# A nanobody against Alicyclobacillus YmcA

The target is the cell fate regulator YmcA from Alicyclobacillus: MTDGTALHTPLPQAEAGCAHCDPCNQALYKADQIARRIGTSDVAQRYWQAREKMERHEEAQALFETLKLKTNQKLILQERLGADHPKVMLVQVEISEIEEKLYQIPVAMQYKEAQDELNDLMQSVVQVLLSRLGDHLPVEPGPRQGCGQGHGGQGCSCGRS

We start from this nanobody: QVQLQESGGGLVQPGGSLRLSCIASGRSISDFPSGWFRQVPGKERTFVSGIRWSLGVTYYVNSVKGRFTISRDRAKNTVYLQMNSLKPEDTAVYYCAALDKETDDLYWGQGTQVTVSS

In silico complex, binder last:
């Protein structure tokens, strides 16, 4: 068991202990471990089981596809016309009807609940990461640049050999 | 080709009730998302309530929730707004609207005045 060794690092890198890659490799290795734990979790298993049932339910699939299209249509209208524009509000009424139809299909609700649980877990992991980085570094919402702050010499330097 | 005509507005004391009607002609609006909007002079028209009839799903702005009830009668091609516990801030011109999703046409009635004052 590796005590915080680098993510996705081949075994040779774990043995190498090179000064330029150790912190970045360990961070990437930890991220891989988190992803593997999420992917094998009970939450992920419930999501895959619910998704499998959904793939066999044609009515629910059609409703979810329609919901996605109407939600995207609403977002486009909001950007162009404003959130309070009458067309946007009336499209929202239609979206609410589609959602109500989905609430009456148990397979669809099981899938939505499982999807929400998985998404909540993933968002919680991201929030923990951002919170810890915020204690030490200025961070931006969104993708991470691993060793982008590397400095010549020792430490985290993904740009070095 | 859809024409909407509102009726039922008037003057009422605070705490009173009114029922607005919106009759559609020319075509059925049974598949159109429909609703009520209101406008105070000098401000933009704002959403009040909307409805699709197939499951009776309704939608309300927070300021009228619990006091207003939207409904429709498919056979009469009519949308209603029951307004209870009226307040002076409900004073406005109320408009009925329906959206034809196939043509992206938004139809409006001519409006009916609702005045709530002592």
């Amino acid at each position: 068991m590796t005590d915080g060794t680098a993510l996705h690092t081949p075994l040779p890198q774990a043995e190498a202990g090179c000064a330029h890659c150790d912190p970045c490799n360990q961070a990437l290795y930890k991220a891989d471990q988190i992803a593997r734990r999420i992917g094998t979790s009970d939450v992920a298993q419930r999501y895959w089981q619910a998704r499998e049932k959904m793939e066999r339910h044609e009515e629910a699939q059609a409703l979810f596809e329609t919901l996605k299209l109407k939600t995207n249509q609403k977002l486009i209208l909001q950007e162009r016309l404003g959130a309070d524009h009458p067309k946007v509000m009336l499209v929202q009424v239609e979206i609410s009807e589609i959602e109500e139809k989905l609430y009456q299909i148990p397979v669809a609700m099981q899938y939505k609940e499982a999807q929400d649980e998985l998404n909540d877990l993933m968002q919680s992991v991201v929030q923990v990461l951002l919170s810890r980085l915020g204690d030490h570094l200025p961070v931006e919402p969104g993708p991470r640049q691993g060793c982008g702050q590397g400095h010549g010499g020792q430490g985290c330097s993904c740009g070095r050999s | 080709q859809v024409q909407l005509q509102e009726s039922g507005g008037g003057l009422v004391q605070p705490g009173g009730s009114l029922r607005l009607s919106c009759i559609a002609s020319g075509r059925s609006i049974s598949d159109f998302p429909s609703g009520w909007f209101r406008q105070v002079p000098g401000k933009e028209r704002t959403f009040v309530s909307g409805i699709r009839w197939s499951l009776g799903v309704t939608y309300y702005v927070n300021s009228v929730k619990g006091r207003f009830t939207i409904s429709r009668d498919r056979a009469k091609n009519t949308v209603y707004l029951q307004m209870n516990s009226l307040k002076p801030e409900d004073t406005a011109v109320y408009y009925c609207a329906a959206l034809d999703k196939e043509t992206d046409d938004l139809y409006w009635g001519q409006g009916t005045q609702v005045t709530v004052s002592s």

Numbering runs sequentially along each chain, without an antibody scheme. The structures are all models, and every effect on binding is a computational judgment of the predicted interface, not a measurement.

The site is helical. The target offers a nonpolar patch at Pro86, Met89, Leu90 and Val93, with Lys87 nearby, and then an acidic stretch at Glu94, Glu97 and Glu100. The nanobody's framework residues Phe37, Phe47 and Trp108 rest on the patch, CDR2 runs along the acidic stretch, and CDR3 reaches the target's Lys87, Leu90 and Glu94. This starting design is our first lead.

1. We begin with S34D, G35Y and K101R. In CDR1, Ser34 and Gly35 graze the target's Leu90, while the binder's Lys101, in CDR3, pairs with target Glu94 close to the like charge of Lys70. The design ranks worse, and no reliable binding geometry emerges. Arginine keeps the charge, so tyrosine's bulk is one suspect, though we cannot separate the three.

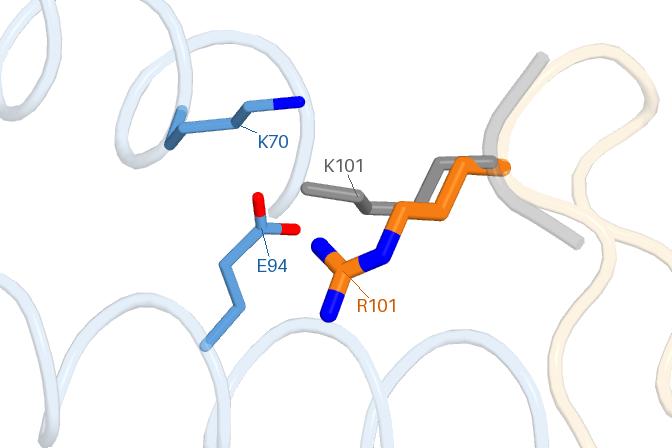
K101R overlaid on the earlier pose near target Lys70 and Glu94, with the old side chain gray, the new one orange and target residues blue. Only one of the repeated predictions is pictured each time, with dashes for its possible hydrogen bonds; a bond that most other predictions lack is treated as absent in the text.

2. Next come G35E, G50R, I51V and S54H. Gly35 skirts target Leu90; in CDR2, Gly50 and Ile51 brush target Val93, and Ser54 hydrogen-bonds to Glu97. By the score this design is inferior, and its placement is uncertain. Replacing two glycines with long, charged residues may be hard to accommodate beside a nonpolar patch.

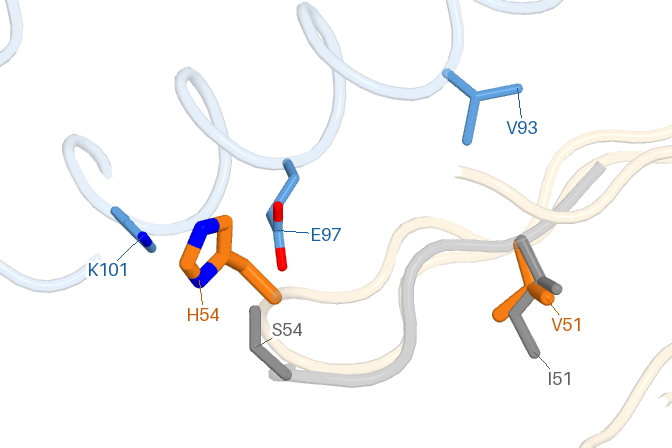
S54H and I51V overlaid on the earlier pose, with target Val93, Glu97 and Lys101.

3. This design combines S34P, A97Y and D104Y. The binder's Ser34 and Ala97 lie at the fringe of target Leu90, and Asp104, in CDR3, holds target Lys87 through a salt bridge and a backbone hydrogen bond. The mutations are predicted to destabilize the complex. With no trustworthy pose, we can only speculate that proline strains CDR1 or that the rings crowd their neighbors.

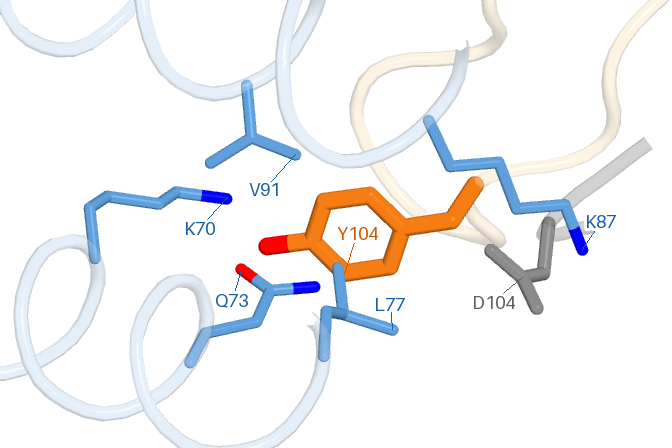
D104Y overlaid on the earlier pose, among target Gln73, Leu77 and Lys87.

4. Now take S34K, G35S and L99F. All three original residues meet the target's Leu90, the CDR1 pair lightly and Leu99 of CDR3 by packing against it. The result ranks worse and cannot be docked with confidence. Phenylalanine remains hydrophobic, but its flat ring may fit poorly where leucine sat; the CDR1 changes could equally be responsible.

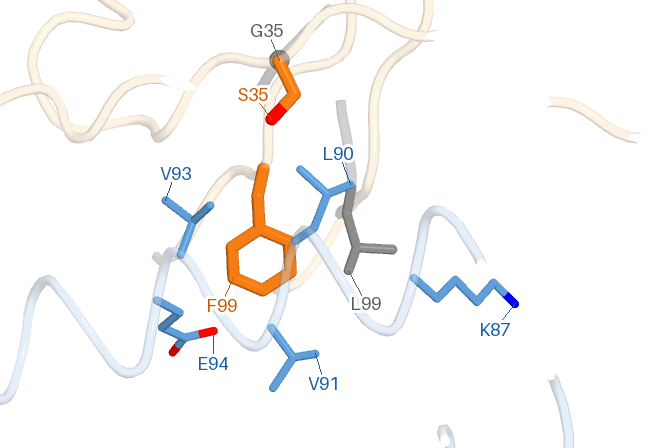
L99F and G35S, with target Lys87, Leu90 and Val91.

5. W53P alone replaces a CDR2 tryptophan that has no persistent contact with the target. The design is inferior by the score, with no dependable pose. Contacts do not explain this. Perhaps tryptophan supports the loop, or proline bends it unfavorably.

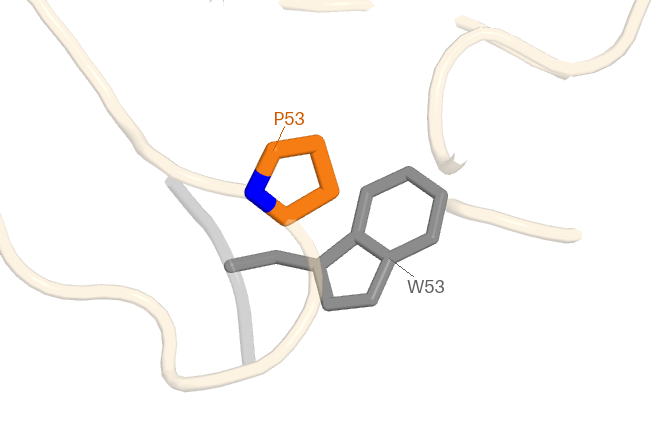
W53P, with no target residue near enough to draw.

6. Here we have R52L, A98S and L99T. Arg52, in CDR2, lies against target Val93 and forms salt bridges to Glu94 and Glu97. Ala98 grazes target Leu90, and Leu99 packs against it. We get a worse ranking and an unresolved interface. Leucine at 52 cannot hydrogen-bond through its side chain, and threonine at 99 offers less nonpolar surface; either could matter.

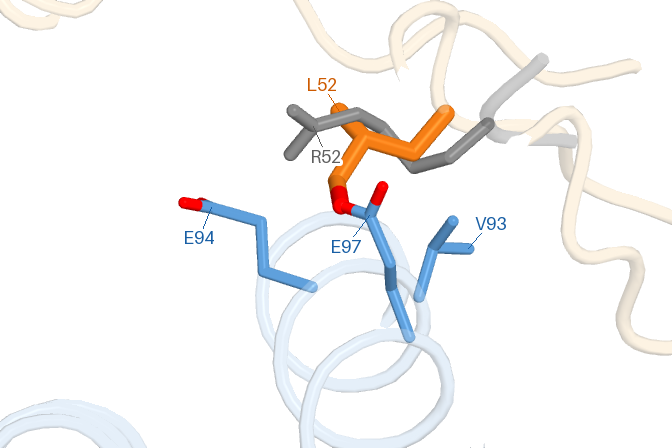
R52L beside target Val93, Glu94 and Glu97.

7. Consider I51F, S54W, L55D and K101N. Ile51 brushes target Val93, Ser54 bonds to Glu97, and Leu55 leans on the target's Glu100 and Lys101. The binder's own Lys101 pairs with target Glu94. The predicted effect is destabilizing, and no convincing arrangement appears. Two new aromatics may overfill CDR2, and Asp55 would bring negative charge toward the target's Glu100.

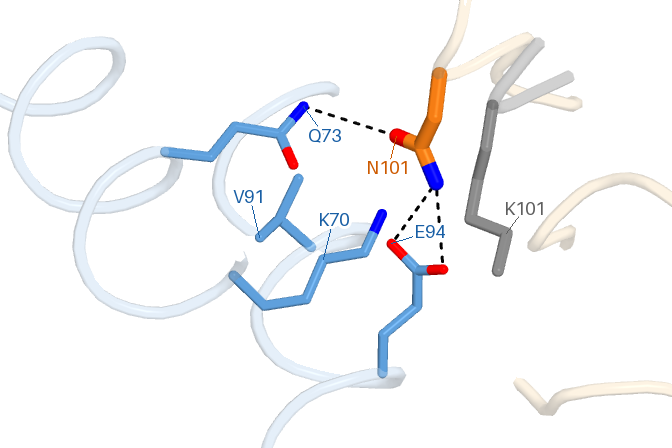
K101N near target Lys70, Gln73 and Glu94.

8. S54T adds a methyl group to the serine that hydrogen-bonds to target Glu97. The design ranks about level with the current lead. Threonine makes the same bond, so its methyl apparently contributes little, and we keep serine.

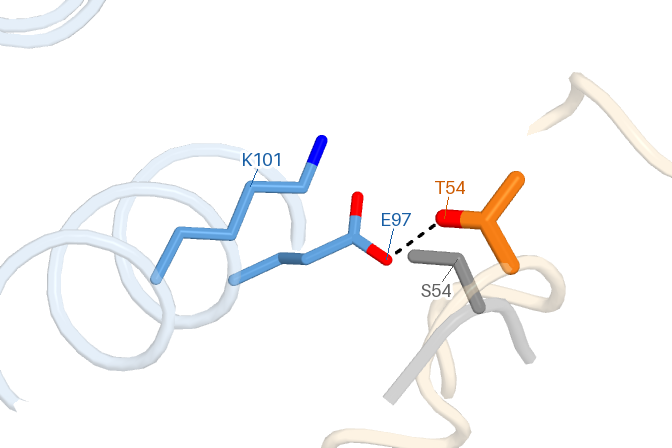
S54T with target Glu97 and Lys101.

9. L99I exchanges the leucine resting on target Leu90 for its isomer. This ranks worse, leaving the pose uncertain. Size and hydrophobicity hardly change, so shape probably matters: isoleucine branches closer to the backbone. That reading also fits the earlier designs with phenylalanine and threonine here.

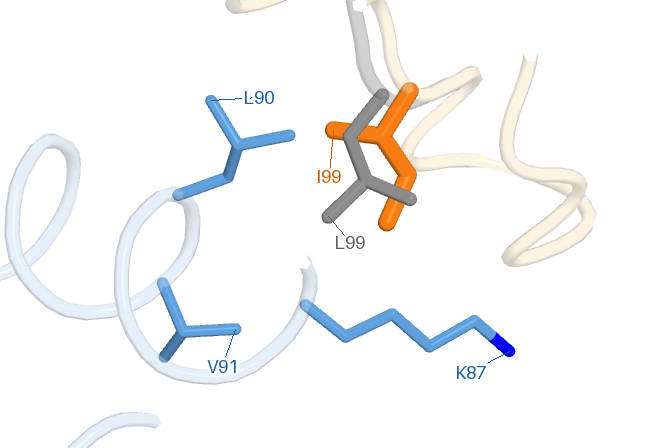
L99I among target Lys87, Leu90 and Val91.

10. We turn to G35P, R52P, L55D and L99N. Gly35 and Leu99 adjoin target Leu90, Arg52 bridges to Glu94 and Glu97, and Leu55 contacts the target's Glu100 and Lys101. The score finds this design inferior, and no firm placement results. Two prolines could distort the backbone, while both leucines give way to polar residues. The starting design remains the current lead.

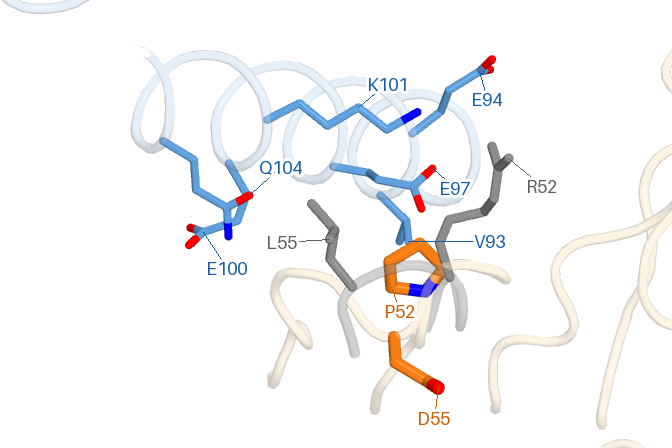
R52P and L55D overlaid on the earlier pose, with target Glu94, Glu97, Glu100 and Lys101.

11. D104L removes the CDR3 aspartate that forms a salt bridge and a backbone hydrogen bond with target Lys87. This mutation is predicted to stabilize the complex, and the design becomes the current lead. Leu104 keeps the backbone bond and packs against target Gln73 and Leu77. Elsewhere, the binder's Lys101 gains a backbone bond to target Lys70 and Leu106 reaches Pro86, though Ser54 loses its side-chain bond to Glu97. The new packing seems worth more than an exposed salt bridge. Tyrosine here may have been too large, or undone by its companion mutations.

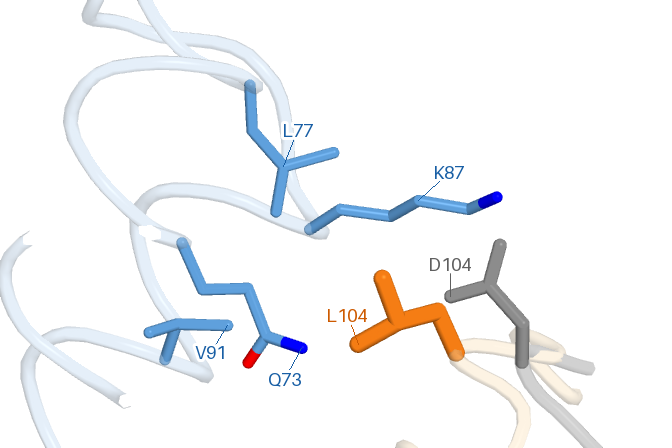
D104L with target Gln73, Leu77, Lys87 and Val91.

12. On that lead we make P33V, R52S and K101P. Pro33, in CDR1, sits on target Leu90, and Arg52 now pairs only with Glu97. The binder's Lys101 lies against target Glu94 and bonds through its backbone to Lys70. The design ranks better, and all three mutations carry forward. Val33 covers target Leu90 and Val93, Ser52 hydrogen-bonds to Glu97, and Pro101 retains the backbone bond. Leu55 gains contact with target Glu97, while Leu106 leaves Pro86. Broader nonpolar coverage or a stiffer CDR3 may help. Neither positive charge appears essential in this setting.

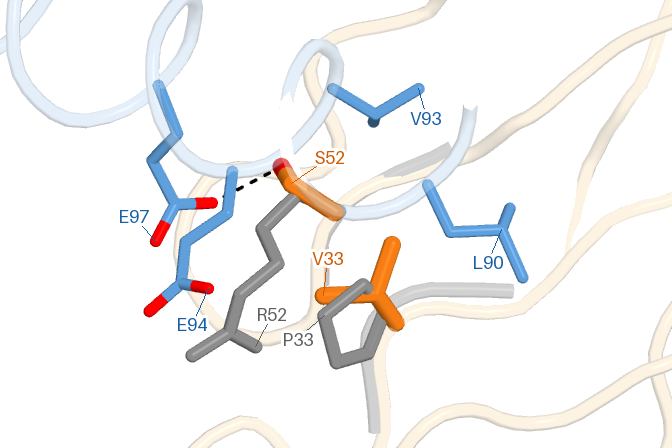
R52S and P33V with target Leu90, Val93, Glu94 and Glu97.

13. Now we add S30D, S34M, S54D and V57T. In CDR1, Ser30 has no lasting target contact and Ser34 grazes Leu90. In CDR2, Ser54 makes a backbone bond to target Glu97, and Val57 lies across Ser96, Glu97 and Glu100. Superior by the score, this becomes the current lead. Thr57 keeps that packing and adds hydrogen bonds to target Glu97 and Glu100. Asp54 forms a salt bridge with the target's Lys101, despite sitting near the like charge of Glu97. Gly56 gains a backbone bond to target Glu97, and Ser52 reaches Val93. Asp30 and Met34 add no contacts, so the CDR2 network is the likelier explanation, although no mutation is tested alone.

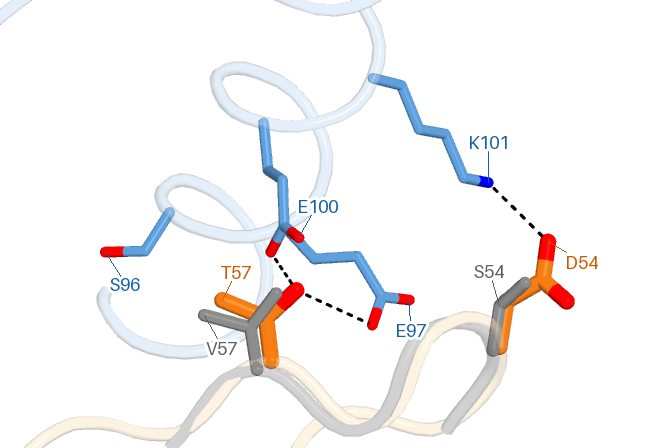
V57T and S54D with target Ser96, Glu97, Glu100 and Lys101.

14. S52N enlarges the serine that hydrogen-bonds to target Glu97 and touches Val93. The ranking is essentially unchanged, so serine stays. Asn52 bonds instead to the backbone of target Val93. Phe37 and Trp53 pick up target Met89 and Glu94, respectively, while Leu55 and Thr57 each lose an interaction with Glu100. Gains and losses plausibly cancel.

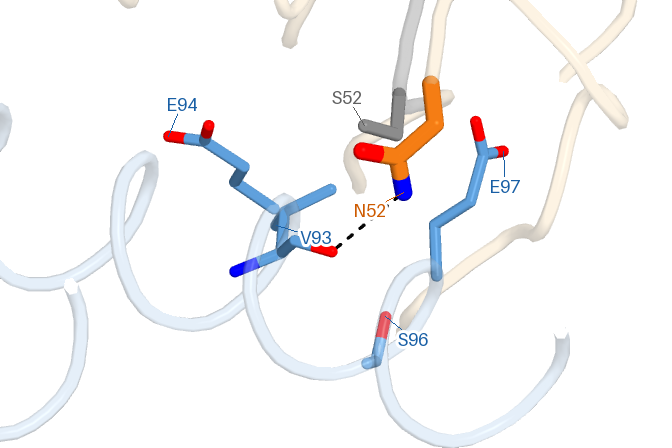
S52N with target Val93, Glu94, Ser96 and Glu97.

15. S52E, D54K and G56D alter three CDR2 residues that all hydrogen-bond to target Glu97, with Asp54 also pairing with the target's Lys101. The design ranks far worse. Glu52 now faces target Glu97, and Lys54 faces target Lys101, putting like charges together twice. Asp56 makes no steady contact, and Thr57 loses its bonds to target Glu97 and Glu100. Repulsion and the collapse of this network probably outweigh Phe37's added contact with target Met89.

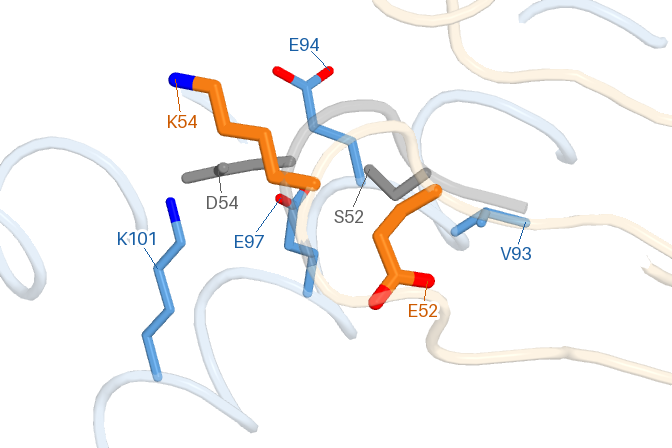
S52E and D54K with target Val93, Glu94, Glu97 and Lys101.

The best overall is design 13, carrying S30D, P33V, S34M, R52S, S54D, V57T, K101P and D104L. It ranks far better than the start, with moderate confidence in its predicted interface.

Its sequence is: QVQLQESGGGLVQPGGSLRLSCIASGRSIDDFVMGWFRQVPGKERTFVSGISWDLGTTYYVNSVKGRFTISRDRAKNTVYLQMNSLKPEDTAVYYCAALDPETLDLYWGQGTQVTVSS

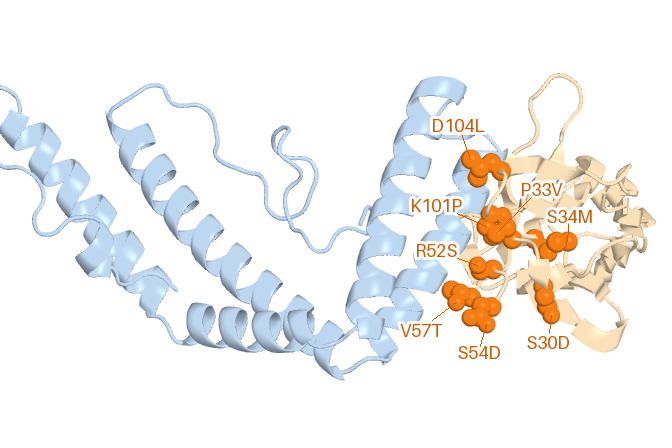
The whole final complex, with the target pale blue, the binder pale orange and side chains that differ from the start as orange spheres.

So what does this target want? The predictions favor hydrophobic coverage of its patch from Pro86 to Val93, supplied by the binder's Val33, Phe37, Phe47, Tyr59, Leu99 and Trp108. Leucine looks preferred at 99, and leucine at 104 extends the packing to target Gln73 and Leu77. Backbone bonds from binder positions 101 and 104 hold target Lys70 and Lys87.

Around the target's Glu97 and Glu100, the predictions favor compact hydrogen-bonding residues: serine or asparagine at 52 and threonine at 57, alongside Leu55 and Gly56, with Asp54 facing the target's Lys101. They argue against isoleucine at 99, proline at 53, and the combination of an acid at 52, a base at 54 and loss of Gly56. Replacing Gly35 also calls for caution, although that evidence comes only from designs with several mutations.